A lone tryptophan, set among nonpolar helical residues, marked the binding site on the target, the calponin-homology domain of Dictyostelium discoideum interaptin. The binder was an antibody Fv. Every structure and binding outcome here was predicted, not measured.

Target sequence: TKPSELMLNWVKSQISDYGHHIKDLTTSFQNGLLFCALVHKLVPEKLDYKSLSESDSLGNLTLAFEVANKELGIPSILDPHDIITTPDELSILTYISLFPKVYQ

Starting design: VH: QVQLVQSGAEVKKPGASVKVSCKGSGYDFLLEFMHWVRQAPGQRLEWIGEIFPILRITKYNQKFKGRVTLTVDISASTAYMELSSLRSEDTAVYYCARGDDDIPLAIWGQGTLVTVSS VL: DVVMTQSPLSLPVTPGEPASISCRSSQSLLSSKGNTRLNWYLQKPGQSPQLLIYGVSNRASGVPDRFSGSGSGTDFTLKISRVEAEDVGVYYCMQSRLDLDTFGQGTKVEIK

Numbering runs sequentially along each chain. At the start, heavy-chain L55 lay against that tryptophan, target W10, and against target L6, M7 and P100. Heavy-chain F52 covered target P3, L6 and M7, while heavy-chain L31, F33, I54, I57 and D101 completed the interface. Each design was built from, and compared with, the best so far, called the reference.

## Design 1

I'd call heavy-chain F33Y with L55V a heavy loser for predicted binding. F33 had rested on target T1, P3 and L6, and L55 on the tryptophan patch. The variant could not be placed reliably, so blaming the added hydroxyl or the shorter valine would be guesswork.

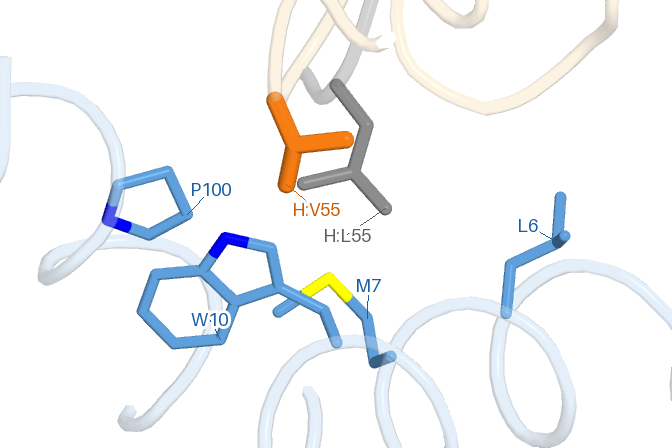
Heavy-chain L55V, with the old side chain gray and the new one orange, beside target L6, M7, W10 and P100 in blue. In every panel, a dashed line is a polar contact in that particular model; the text counts only contacts that most of the models share.

## Design 2

With heavy-chain L31Y and L55I, the modelled complex seemed far more loosely bound. L31 had met target L93 and S97, and no dependable arrangement emerged afterwards. Tyrosine's bulk or isoleucine's branching nearer the backbone may have spoiled the fit.

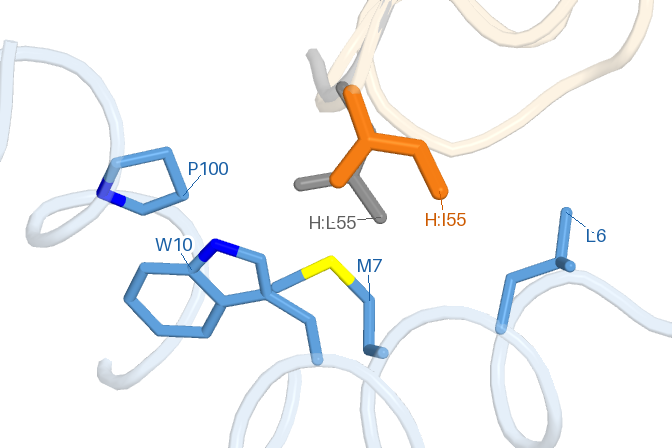
Heavy-chain L55I, overlaid on the reference pose, with target L6, M7, W10 and P100.

## Design 3

The heavy-chain F52W, L55F variant's affinity was estimated to be far below the reference's. Both original residues had leaned on target L6 and M7. Two enlarged side chains may have crowded that shared surface, though their placement remained uncertain.

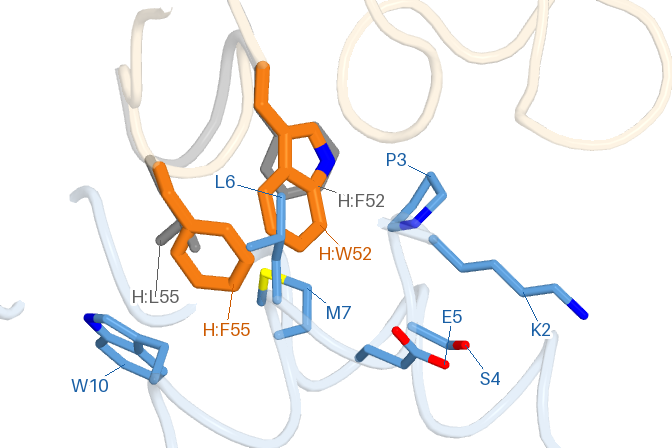
Heavy-chain F52W and L55F, overlaid on the reference pose, near target P3, L6, M7 and W10.

## Design 4

Carrying heavy-chain L30E, F52T and I54F, the modelled complex appeared much less stable. L30 had grazed target K101, and I54 had met target S97, P100 and K101. The new contacts were unresolved, but threonine probably could not cover the surface that F52's ring had.

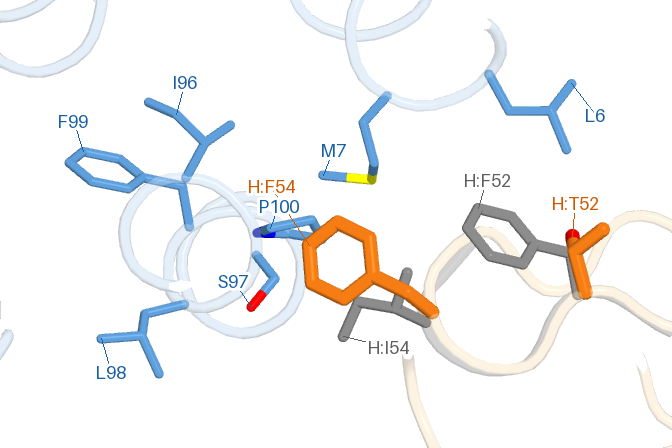
Heavy-chain F52T and I54F, overlaid on the reference pose, near target L6, M7, S97 and P100.

## Design 5

I'd call heavy-chain F33I with I54A a predicted winner, and it became the reference. I33 kept target T1 but released P3 and L6, while A54 only brushed target M7 and P100. Heavy-chain L30 newly met target S97. The smaller side chains perhaps let the loops settle better, although neither could be credited alone.

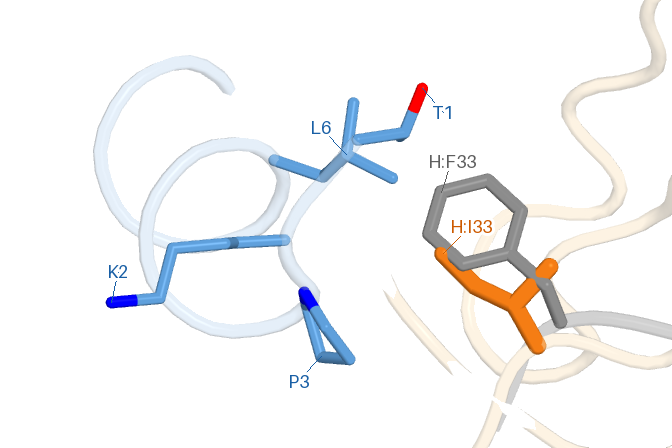
Heavy-chain F33I beside target T1, K2, P3 and L6.

## Design 6

With heavy-chain F52M and L55W, the predicted complex seemed much more loosely bound. The packing around target L6 and M7 gave way to no trustworthy arrangement. Flexible methionine may have been a poor stand-in for a flat ring, or tryptophan too large for leucine's place.

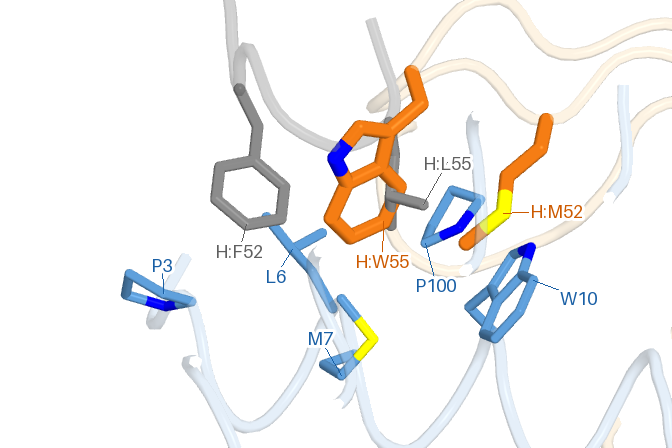
Heavy-chain F52M and L55W with target P3, L6, M7, W10 and P100.

## Design 7

For heavy-chain D28N with light-chain L29V, affinity was estimated to be higher than the reference's, and both were kept. N28 shed a negative charge but still only skimmed target T94, and light-chain position 29 stayed off the target. Heavy-chain K59 gained a hydrogen bond to target T1, suggesting an indirect benefit.

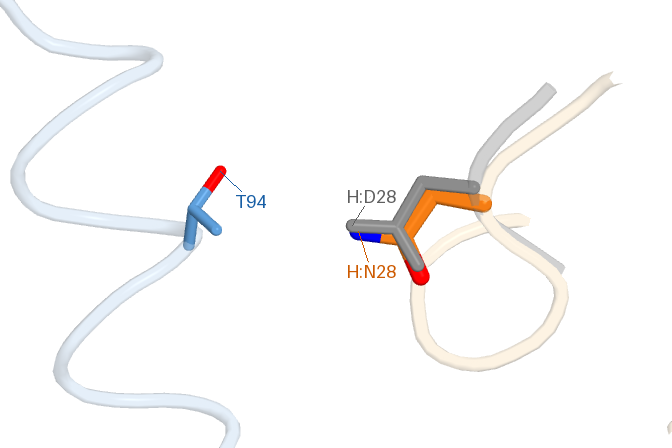
Heavy-chain D28N beside target T94.

## Design 8

Carrying heavy-chain A54F and D101T, the computed complex appeared far less stable. F54 reached target M7, W10 and S97, but heavy-chain L55 lost target M7 and P100, as though the ring had displaced it. T101 also lacked aspartate's hydrogen bond to the target T1 backbone, merely grazing K2.

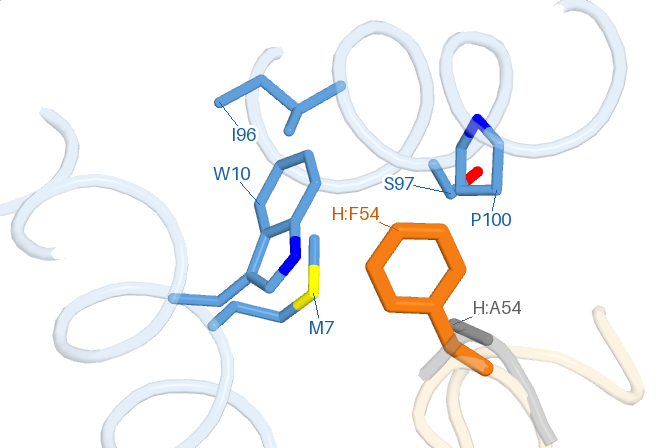
Heavy-chain A54F among target M7, W10, I96, S97 and P100.

## Design 9

I'd call heavy-chain A54S with light-chain D99F a loser for predicted binding, by a wide margin. S54 formed a hydrogen bond to the target S97 backbone, while F99 lost a faint contact with target T1. The new bond may not have repaid the cost of stripping water from serine's hydroxyl, or the aspartate's charge may have mattered.

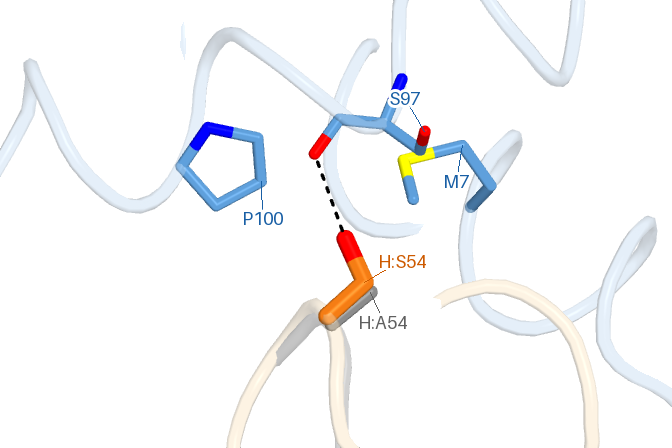
Heavy-chain A54S with target M7, S97 and P100.

## Design 10

With heavy-chain P104A and light-chain K33D and R97L, the modelled complex seemed more tightly bound, and this became the reference. K33D removed a salt bridge to target E5, while the other two positions had no lasting target contact before or after. Heavy-chain I33 traded target T1 for L6, heavy-chain D102 settled against target K2, and heavy-chain K59 lost its hydrogen bond. A better seating perhaps outweighed the lost polar links, but the contacts did not settle why.

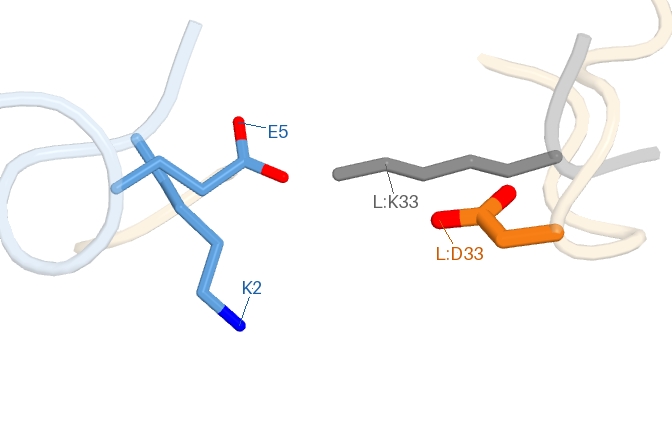
Light-chain K33D with target K2 and E5.

## Design 11

The heavy-chain L55V, D101F, D102T variant's affinity was estimated to be much lower. V55 kept target M7, W10 and P100 but fell short of L6. F101 grazed target P3 and E89, and T102 barely reached target K2. Shorter reach, or losing two acids near that lysine, may have outweighed heavy-chain K59's restored bond to target T1.

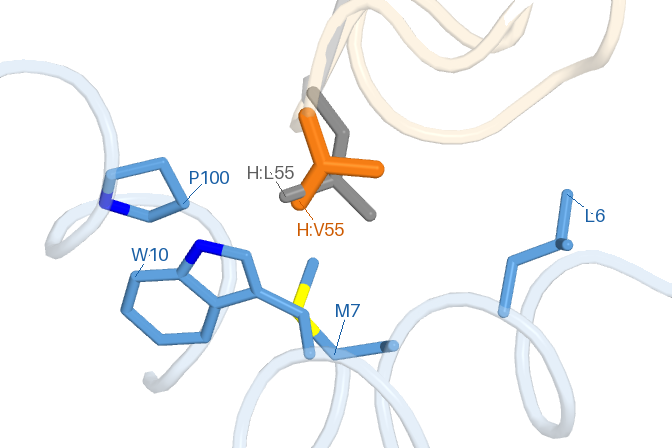
Heavy-chain L55V with target L6, M7, W10 and P100.

## Design 12

Carrying heavy-chain I57E and light-chain L30V and D101Y, the predicted complex appeared about as stable as the reference, which was retained. None of these positions had steadily touched the target in the reference. Now E57 brushed target L6, V30 stayed clear, and Y101 hydrogen-bonded to the target T1 backbone, without evident net gain.

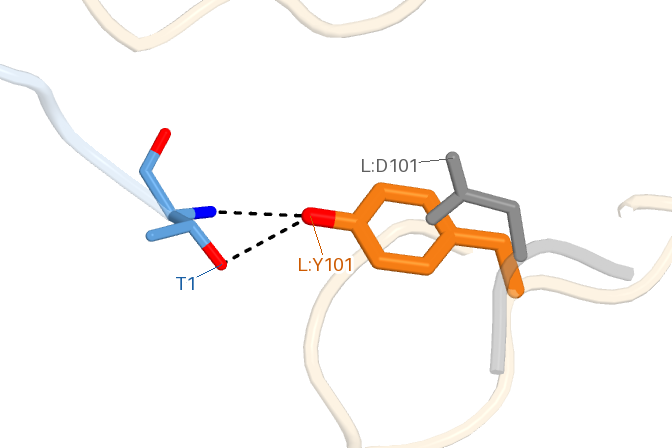
Light-chain D101Y beside target T1.

## Design 13

I'd call heavy-chain L55H with I57P a big loser for modelled binding. H55 kept target L6, W10 and P100 and hydrogen-bonded to the L6 backbone, but lost M7. P57 just reached target L6. Polar histidine may have suited this oily patch poorly, or proline may have strained the loop.

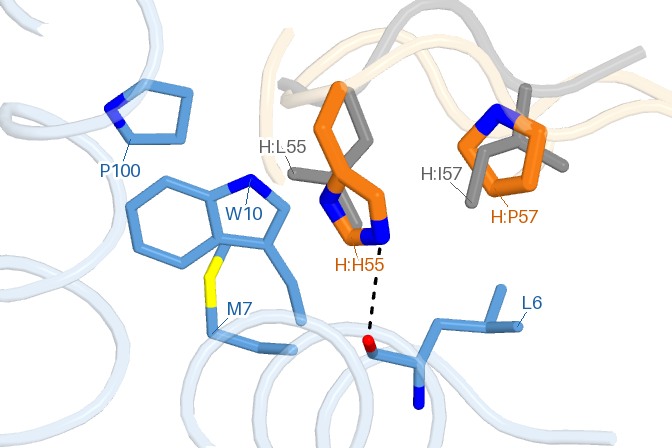
Heavy-chain L55H and I57P with target L6, M7, W10 and P100.

## Design 14

With heavy-chain F52I, D101I and D102P, the computed complex seemed far more loosely bound. No reliable placement emerged. Plausible causes included losing the ring over target P3, L6 and M7, and losing the acids near target K2.

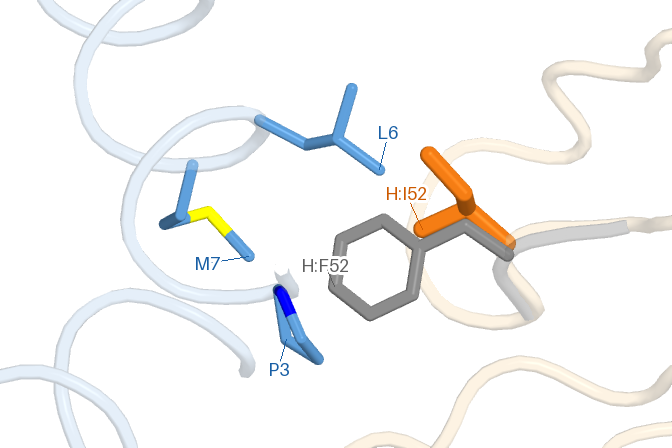
Heavy-chain F52I, overlaid on the reference pose, with target P3, L6 and M7.

## Design 15

The heavy-chain I33F, I57W, D101Q variant's affinity was estimated to be lower than the reference's. F33 met target P3 and L6 as isoleucine had, and W57 added packing against L6. Q101 brushed only target P3, where aspartate had also skimmed T1 and K2, so the missing charge was one suspect.

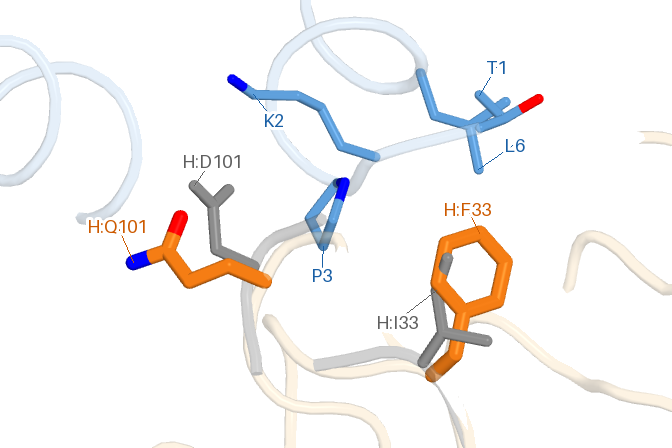
Heavy-chain I33F and D101Q with target T1, K2, P3 and L6.

## Design 16

Carrying heavy-chain L30T, L31V and D102Q, the modelled complex appeared less stable. T30 no longer grazed target L98, V31 kept target L93 but lost T94, and Q102 left target K2. Heavy-chain I33 slid from target L6 to T1, while heavy-chain E50 bonded to target T1 and heavy-chain D101 met target P3. Those gains apparently did not compensate.

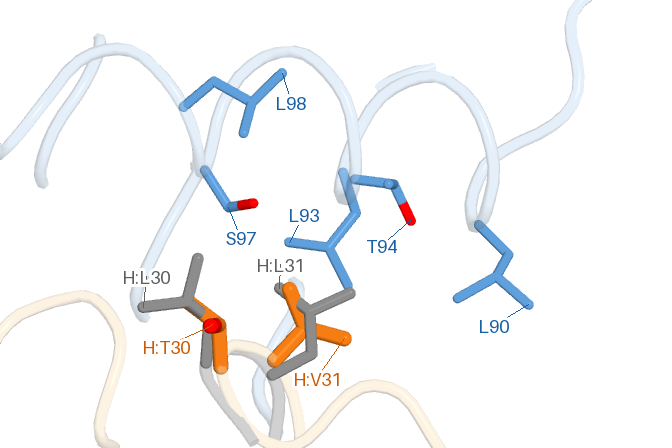
Heavy-chain L30T and L31V along target L90, L93, T94, S97 and L98.

## Design 17

I'd call heavy-chain I33F with G99D neutral for predicted binding, and neither was kept. F33 held target L6 but not P3, and position 99 stayed off the target. Heavy-chain L30 gained target S97 as heavy-chain L31 lost target T94, possibly an even trade.

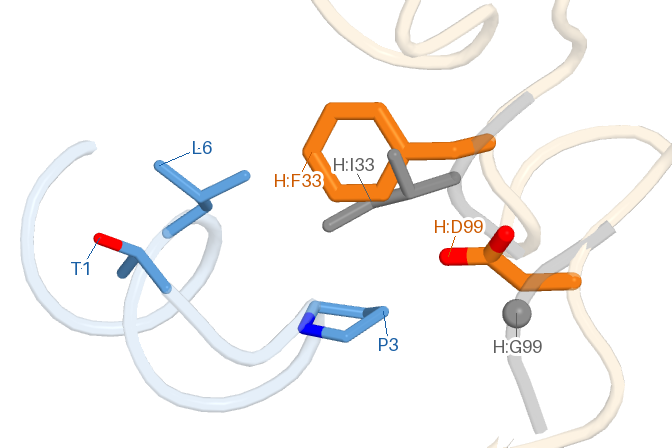
Heavy-chain I33F and G99D with target T1, P3 and L6.

## Design 18

With heavy-chain E32Y, I33H and D101H, the predicted complex seemed more loosely bound. Y32 and H101 lost their light contacts around target P3, and H33 kept P3 but dropped L6. Heavy-chain L30 and L31 shifted as in design 17. Added polarity at position 33, or the removal of two acids, may have been responsible.

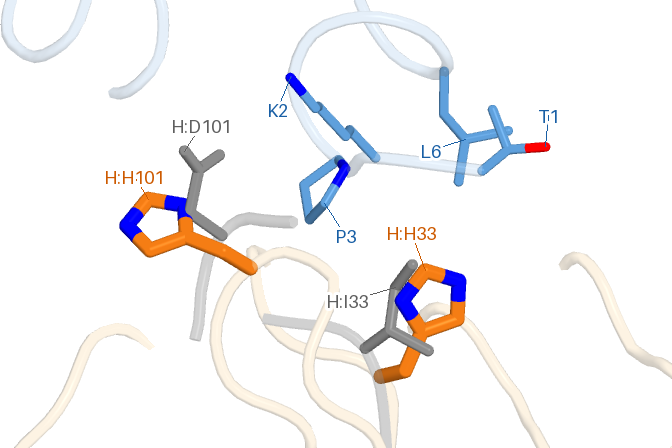
Heavy-chain I33H and D101H with target T1, K2, P3 and L6.

## What the predictions favored

Design 10 was the best overall, with predicted binding far better than the start's. It carried heavy-chain D28N, F33I, I54A and P104A, and light-chain L29V, K33D and R97L.

Final design: VH: QVQLVQSGAEVKKPGASVKVSCKGSGYNFLLEIMHWVRQAPGQRLEWIGEIFPALRITKYNQKFKGRVTLTVDISASTAYMELSSLRSEDTAVYYCARGDDDIALAIWGQGTLVTVSS VL: DVVMTQSPLSLPVTPGEPASISCRSSQSVLSSDGNTRLNWYLQKPGQSPQLLIYGVSNRASGVPDRFSGSGSGTDFTLKISRVEAEDVGVYYCMQSLLDLDTFGQGTKVEIK

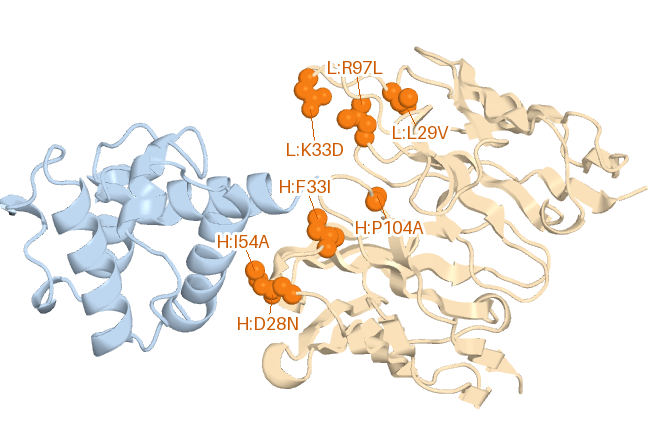
The final complex, with the target pale blue, the binder pale orange and side chains differing from the start as orange spheres.

Substitutions always came in groups, so preferences at single positions remained inferences. The predictions favored a nonpolar heavy-chain core: leucine at 55 against target L6, M7, W10 and P100, phenylalanine at 52 over target P3, L6 and M7, and leucine at 31 on target L93 and T94. Around it, they favored a small alanine at heavy-chain 54, isoleucine or perhaps phenylalanine at heavy-chain 33, and aspartates at heavy-chain 101 and 102 near target K2.

They disfavored every design that replaced heavy-chain L31, F52, L55 or either of those aspartates, along with those placing serine or phenylalanine at heavy-chain 54, or tyrosine or histidine at heavy-chain 33. Preserving the shape of the nonpolar core fared better than altering it for extra bulk or another hydrogen bond.